Interviewer: A phenylalanine sits on a strand of our target, a DUF1488 domain-containing protein from Burkholderiaceae. What suits the surface around that aromatic ring?

The target sequence is: MERGVNILVVHGFAVREGRGKWACCFEIRLAIAGGGPLLFRGELHGRCFATEAAAVLAACEFGEREATRHMATARAMIAADDDEASRQKRSPPTGGPCGL

The starting minibinder, 94 residues long, is: SSIRLGVSEDENGNPIFEVTVLDFDELSEEDRREIRELFREVEEKAKAEPGISVRIEEKNGNLTISMREEPSAGDSARNLARQLLRDVAKILHR

Backbone model:
């Protein structure tokens, strides 16, 4: 299950730990088409869920709370990518398109 | 209370393993003492391993150990983090 949080996306899922026992897992990525880089992966243990659906819901909720802690890192990564893209744009625009 | 394993990367692509006891301040004094001892033991092992940087922090009622692992450490920090996760989970489930 995926949930958007500003510039981030949270993917929550469950892992079976035994009969009727499910753990919460979540991943936090930059919200980029085709999938952004992973910023954080969390596994929550010591609390068992009786159903996969309950674990998935909880995983998303834990991931959403954690996502706010990574917002500054995410914005720094975007700023660094923009700086790199700006340096690459110094190449002349005359190369590349079909009409040349 | 719950225990969380977090995995992220530093600016150089080195993995960071975080083990967090959520709502640690809500645990009994006995459980807090035992978990602190486990965290201290992992910190000592991590400090003995070249290529691991380790820190323990209590913040917002949570107890966290963070380990950054350079390539020279192999899987040592990952293995320490997963063993700590199992040991603390046993305390929380008893």
């Amino acid at each position: 299950m995926e949930r958007g949080v500003n510039i981030l996306v949270v993917h929550g899922f469950a892992v079976r730990e035994g009969r009727g026992k499910w753990a919460c897992c979540f991943e936090i990525r930059l919200a980029i088409a085709g999938g952004g880089p992973l910023l954080f992966r969390g596994e929550l243990h010591g609390r068992c869920f009786a159903t996969e659906a309950a674990a998935v819901l909880a995983a998303c909720e834990f991931g959403e709370r954690e996502a706010t802690r990574h917002m500054a890192t995410a914005r720094a990564m975007i700023a660094a990518d923009d700086d790199e893209a700006s340096r690459q744009k110094r190449s002349p625009p005359t190369g590349g398109p079909c009409g040349l | 209370s719950s225990i969380r394993l977090g995995v992220s990367e530093d600016e150089n692509g080195n993995p960071i393993f975080e083990v967090t006891v959520l709502d640690f301040d809500e645990l009994s004094e006995e459980d807090r003492r035992e978990i602190r001892e486990l965290f201290r033991e992992v910190e000592e092992k991590a400090k003995a391993e070249p290529g691991i940087s380790v820190r323990i922090e209590e913040k917002n009622g949570n107890l966290t150990i963070s380990m950054r692992e350079e390539p020279s450490a192999g899987d040592s920090a990952r293995n320490l983090a997963r063993q700590l996760l199992r040991d603390v989970a046993k305390i929380l489930h008893r």

Designer: We can compare variants, each with the running best. All structures and outcomes here are computed, and none is confirmed by experiment.

Interviewer: What happens with binder glycine 6 to proline and leucine 22 to serine?

Designer: The modelled interaction gets weaker. Neither this variant nor the start has a reliable placement on the target. Proline removes a backbone NH from the first strand, which may hurt, but the loop swap at 22 could also be responsible.

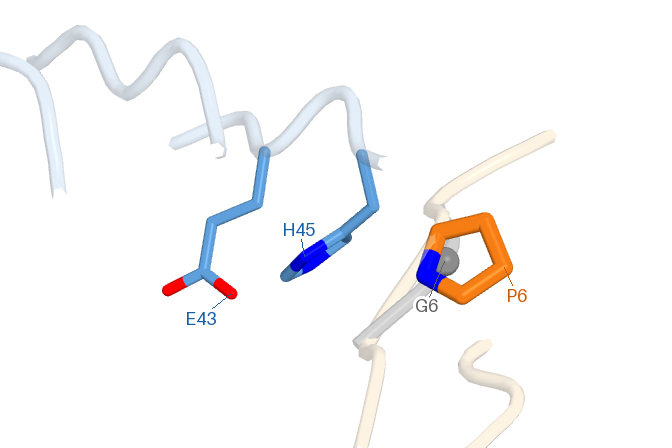
Glycine 6 to proline is overlaid near target Glu43 and His45, with the old residue gray, the new orange and the target's blue. Here and below, any dashes link polar atoms that lie close in one sampled model; the description keeps to bonds found in a majority of the models.

Interviewer: And serine 8 to glutamate?

Designer: The predicted effect is negative. The first strand gains a longer, charged side chain, but the pose is too uncertain to explain the loss.

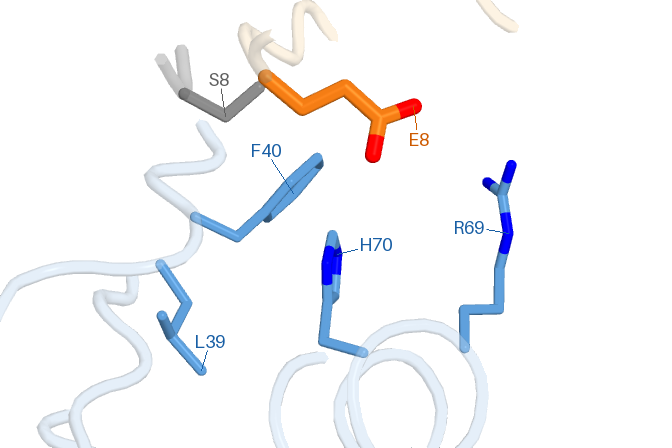
Serine 8 to glutamate appears with target Leu39, Phe40, Arg69 and His70.

Interviewer: How about serine 2 to aspartate with leucine 5 to methionine?

Designer: Together they weaken the modelled interaction. One adds charge to the opening loop, the other flexibility to a first-strand side chain. There are no dependable contacts to interpret.

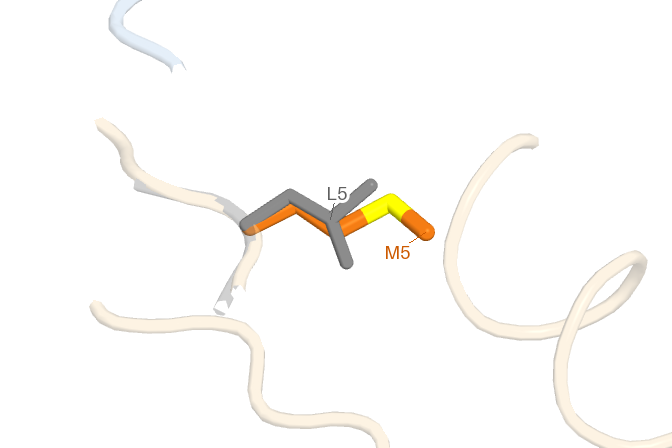
Leucine 5 to methionine is overlaid, with no target residue close enough to draw.

Interviewer: Isoleucine 3 to lysine, plus valine 42 to alanine?

Designer: That pair has a negative predicted effect. The binder's first strand and first helix both lose hydrophobic character, though the unsettled pose leaves the cause open.

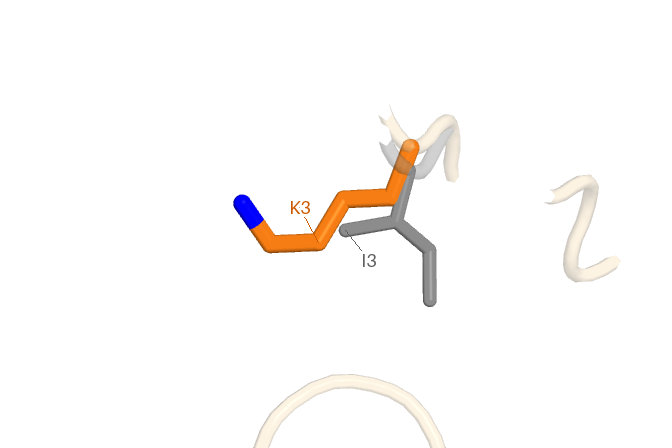
An overlay shows isoleucine 3 to lysine, without any nearby target residue.

Interviewer: What about valine 7 to leucine and histidine 93 to leucine?

Designer: The modelled interaction is weaker again. These leucines, in the first strand and second helix, leave the binder's placement unresolved.

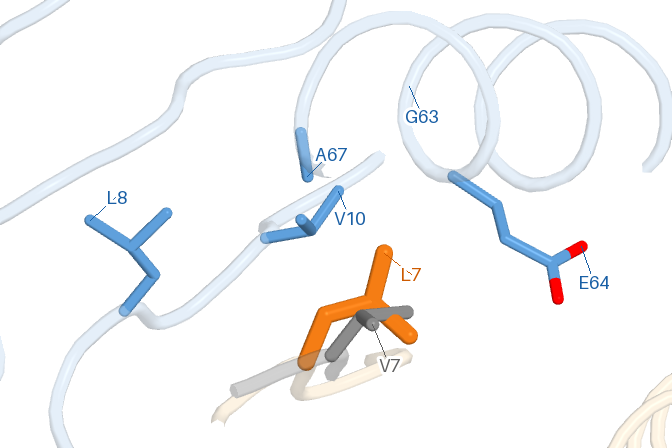
Valine 7 to leucine is overlaid near target Leu8, Val10 and Glu64.

Interviewer: Glutamate 18 to methionine, with arginine 82 to glycine?

Designer: The predicted effect is negative, so the start remains the running best. The second strand loses a charge, and glycine might loosen the second helix, but no trustworthy pose supports either explanation.

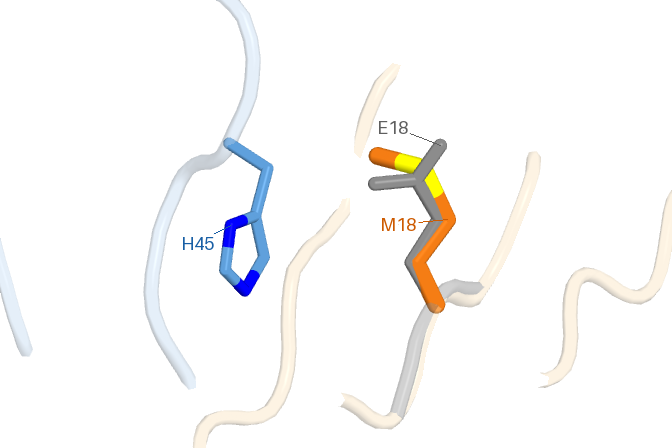
Glutamate 18 to methionine is overlaid near target His45.

Interviewer: What do serine 1 to tyrosine and arginine 4 to isoleucine do?

Designer: The modelled interaction gets far stronger, and both swaps carry forward. The binder now has a well-defined pose. Its loop residue Tyr1 rests against target Gly46, while Ile4, on the first strand, grazes target Phe26, Gly42, Glu43 and Leu44. That largely hydrophobic patch plausibly suits isoleucine better than charged arginine, although this variant cannot separate the two swaps.

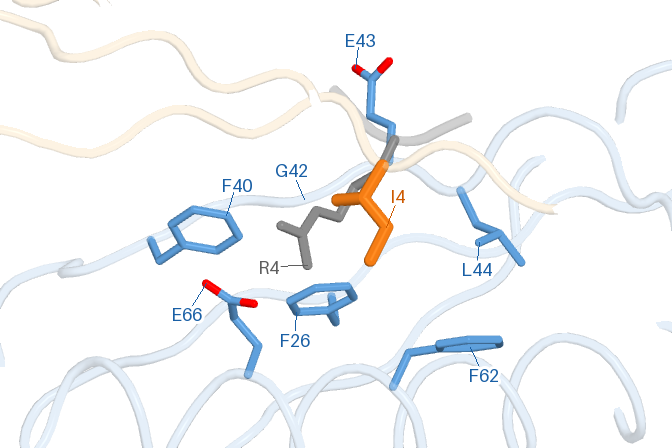
Arginine 4 to isoleucine is shown with target Phe26, Gly42, Glu43 and Leu44.

Interviewer: And isoleucine 4 to asparagine?

Designer: Its predicted effect is strongly negative, so Ile4 stays. Isoleucine's light contacts give way to an uncertain pose, even with Tyr1 present. Asparagine is similar in size but polar, which suggests that this position needs a hydrophobic side chain.

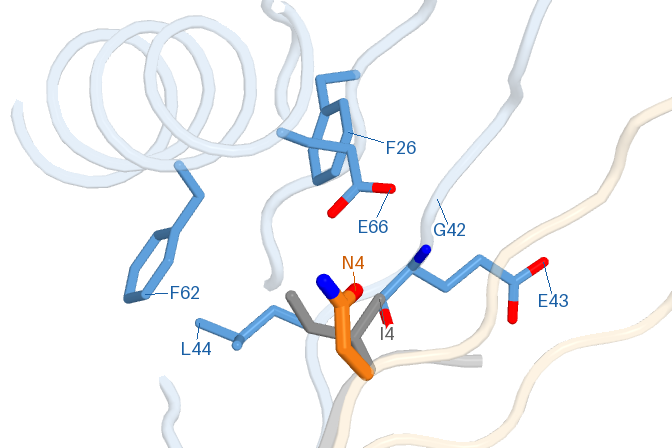
Isoleucine 4 to asparagine is overlaid near target Phe26, Gly42 and Leu44.

Interviewer: How does isoleucine 3 to leucine fare alongside leucine 5 to tyrosine?

Designer: The modelled interaction is about the same, and neither swap is kept. Binder positions 3 and 5 retain their backbone hydrogen bonds to target His45 and Glu43, respectively, and each adds packing against its partner. This looks like strand pairing, which depends on the main chain and can accommodate different side chains.

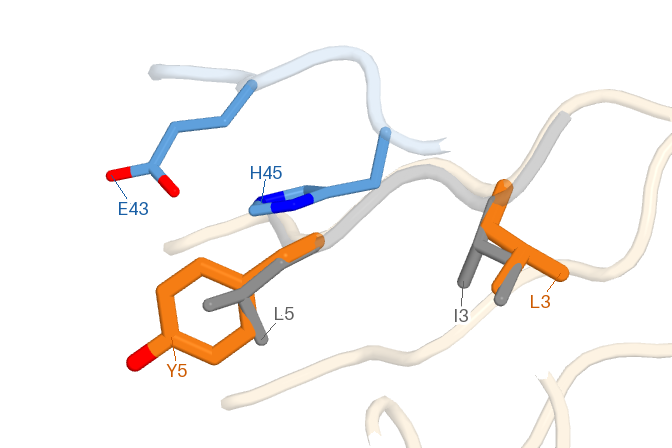
Leucine 5 to tyrosine and isoleucine 3 to leucine appear with target Glu43 and His45.

Interviewer: Glutamate 9 to phenylalanine?

Designer: The predicted effect is positive, making this the running best. Glu9, farther along the first strand, has no consistent target contact, whereas Phe9 lies against target Leu38. The ring probably helps by covering that hydrophobic loop residue.

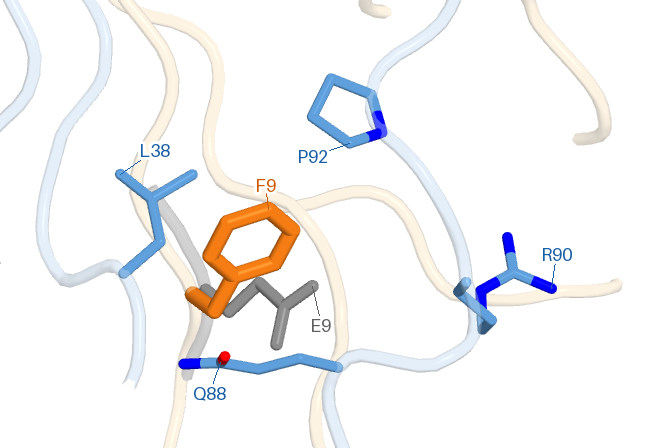
Glutamate 9 to phenylalanine is overlaid near target Leu38, Gln88, Arg90 and Pro92.

Interviewer: What about phenylalanine 9 to lysine?

Designer: That weakens the modelled interaction, so Phe9 remains. Lysine loses the contact with target Leu38 and finds no steady replacement. Since both charges trail phenylalanine here, nonpolar packing is the likely advantage.

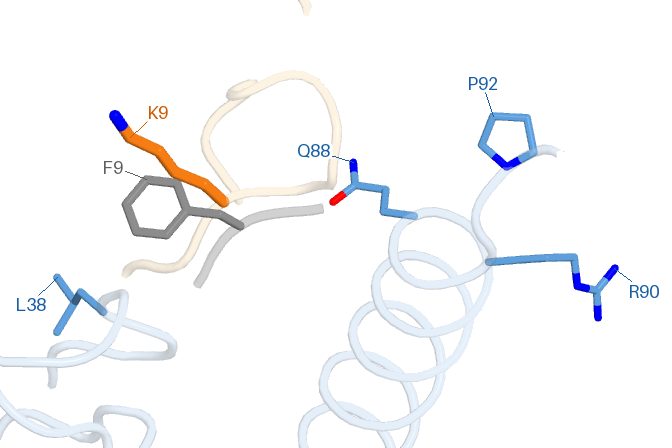
Phenylalanine 9 to lysine appears with target Leu38, Gln88, Arg90 and Pro92.

Interviewer: And tyrosine 1 to serine with isoleucine 4 to leucine?

Designer: The modelled interaction gets stronger, and both swaps join the running best. Ile4 presses against target Phe26 in the design being replaced, while Leu4 meets both Phe26 and Gly42. Ser1 only brushes target Gly46, where tyrosine sits more snugly, and binder Ser2 gains contact with target Leu44. Leucine branches farther from the backbone and may better fill the space over glycine, though the credit belongs to the pair.

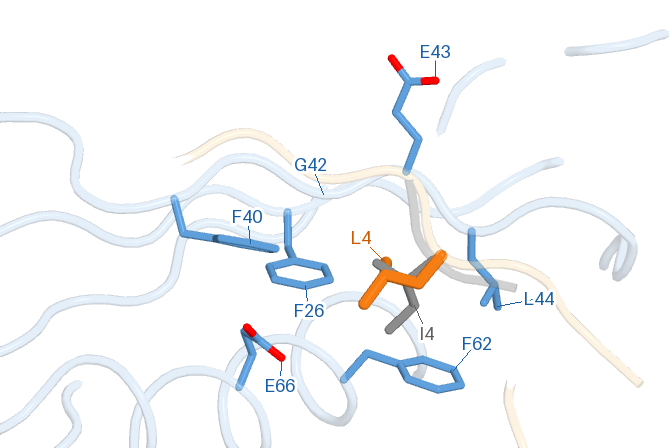
Isoleucine 4 to leucine is shown with target Phe26, Gly42 and Leu44.

Interviewer: Valine 7 to aspartate, together with leucine 22 to methionine?

Designer: Here the predicted effect is negative, and both are dropped. Position 7 keeps its backbone hydrogen bond to target Arg41. Met22 settles against target Phe62, where Leu22 only skims Leu44 and Phe62, but binder Phe9 loses target Leu38. Aspartate is a poor strand former and may disturb that stretch, though its effect is not isolated.

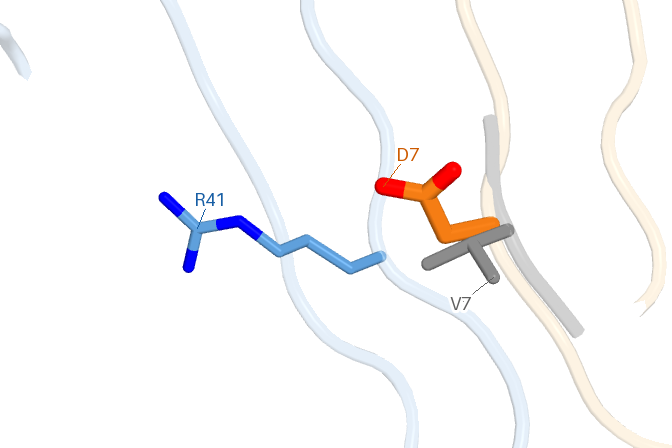
Valine 7 to aspartate appears beside target Arg41.

Interviewer: What does isoleucine 3 to valine do?

Designer: It makes the modelled interaction weaker, so Ile3 stays. Valine keeps the backbone bond to target His45 and adds packing there, while binder His93 gains a hydrogen bond to the backbone of target Gly46. These contacts do not explain the decline.

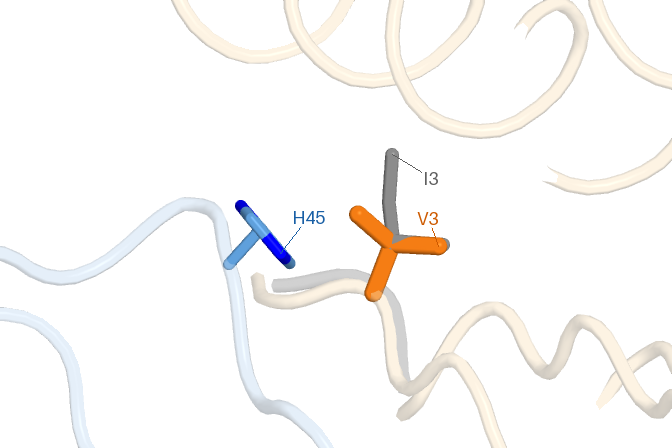
Isoleucine 3 to valine appears beside target His45.

Interviewer: How about glycine 6 to tryptophan?

Designer: The predicted effect is roughly neutral, and glycine is retained. Gly6 makes only glancing contact with target Phe40, Arg41 and Gly42, whereas tryptophan spreads across Phe26, Phe40, Glu66 and His70, and the pose shifts. Binder Leu4 trades target Phe26 and Gly42 for Leu44, binder Ser2 trades Leu44 for a hydrogen bond to Arg47, and binder Phe9 gains target Leu39. The gains and losses may cancel.

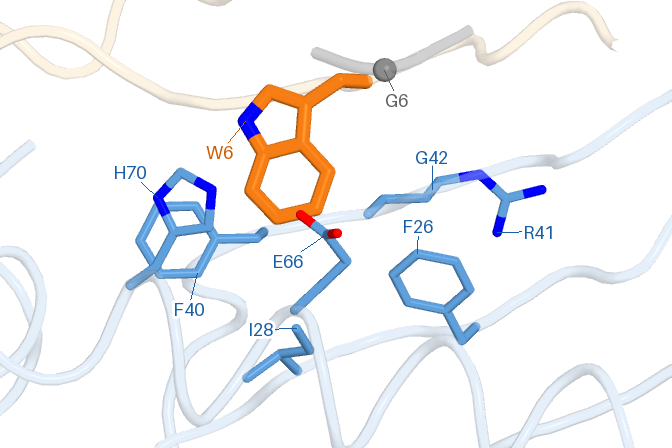
Glycine 6 to tryptophan is shown with target Phe26, Phe40, Glu66 and His70.

Interviewer: And serine 2 to glutamate?

Designer: The modelled interaction is essentially unchanged, so Ser2 stays. Glutamate preserves the contact with target Leu44 and adds packing and a salt bridge with Arg47. The cost of drawing charged groups out of water may offset their attraction.

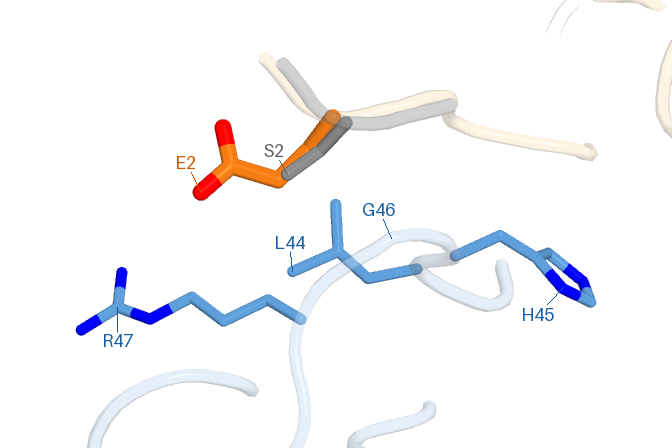
Serine 2 to glutamate appears with target Leu44 and Arg47.

Interviewer: Which design is best overall?

Designer: The one carrying arginine 4 to leucine and glutamate 9 to phenylalanine, with position 1 back at serine. Its modelled interaction is far stronger than the start's, and its interface is predicted with confidence.

Its sequence is: SSILLGVSFDENGNPIFEVTVLDFDELSEEDRREIRELFREVEEKAKAEPGISVRIEEKNGNLTISMREEPSAGDSARNLARQLLRDVAKILHR

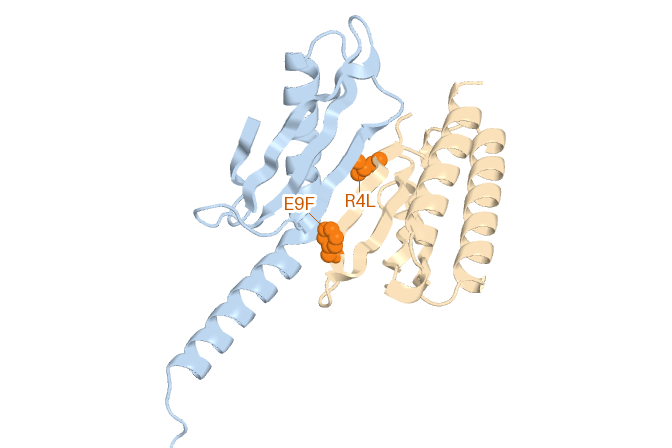
The whole complex shows the target in pale blue and the binder in pale orange, with side chains that differ from the start as orange spheres.

Interviewer: So what does this target want from a binder?

Designer: The predictions favor a strand paired with its own, with binder Ile3, Leu5 and Val7 making backbone hydrogen bonds to target His45, Glu43 and Arg41. Along that strand, they favor an aliphatic side chain at 4, such as leucine, against target Phe26 and Gly42, and a hydrophobic one at 9, such as phenylalanine, against target Leu38.

Around this core, binder Ser2, Leu85 and His93 touch target Leu44, His45 and Gly46, respectively. Binder Glu18 forms a salt bridge with target Arg69 but also lies near the like-charged Glu66, so its net value is uncertain.

The predictions argue against polar or charged residues at 4, either charge at 9, and valine at 3. Proline at 6 and aspartate at 7 are suspect too, though each appears only in a paired swap. Extra bulk at 6 or a salt bridge from 2 adds contacts without a predicted benefit.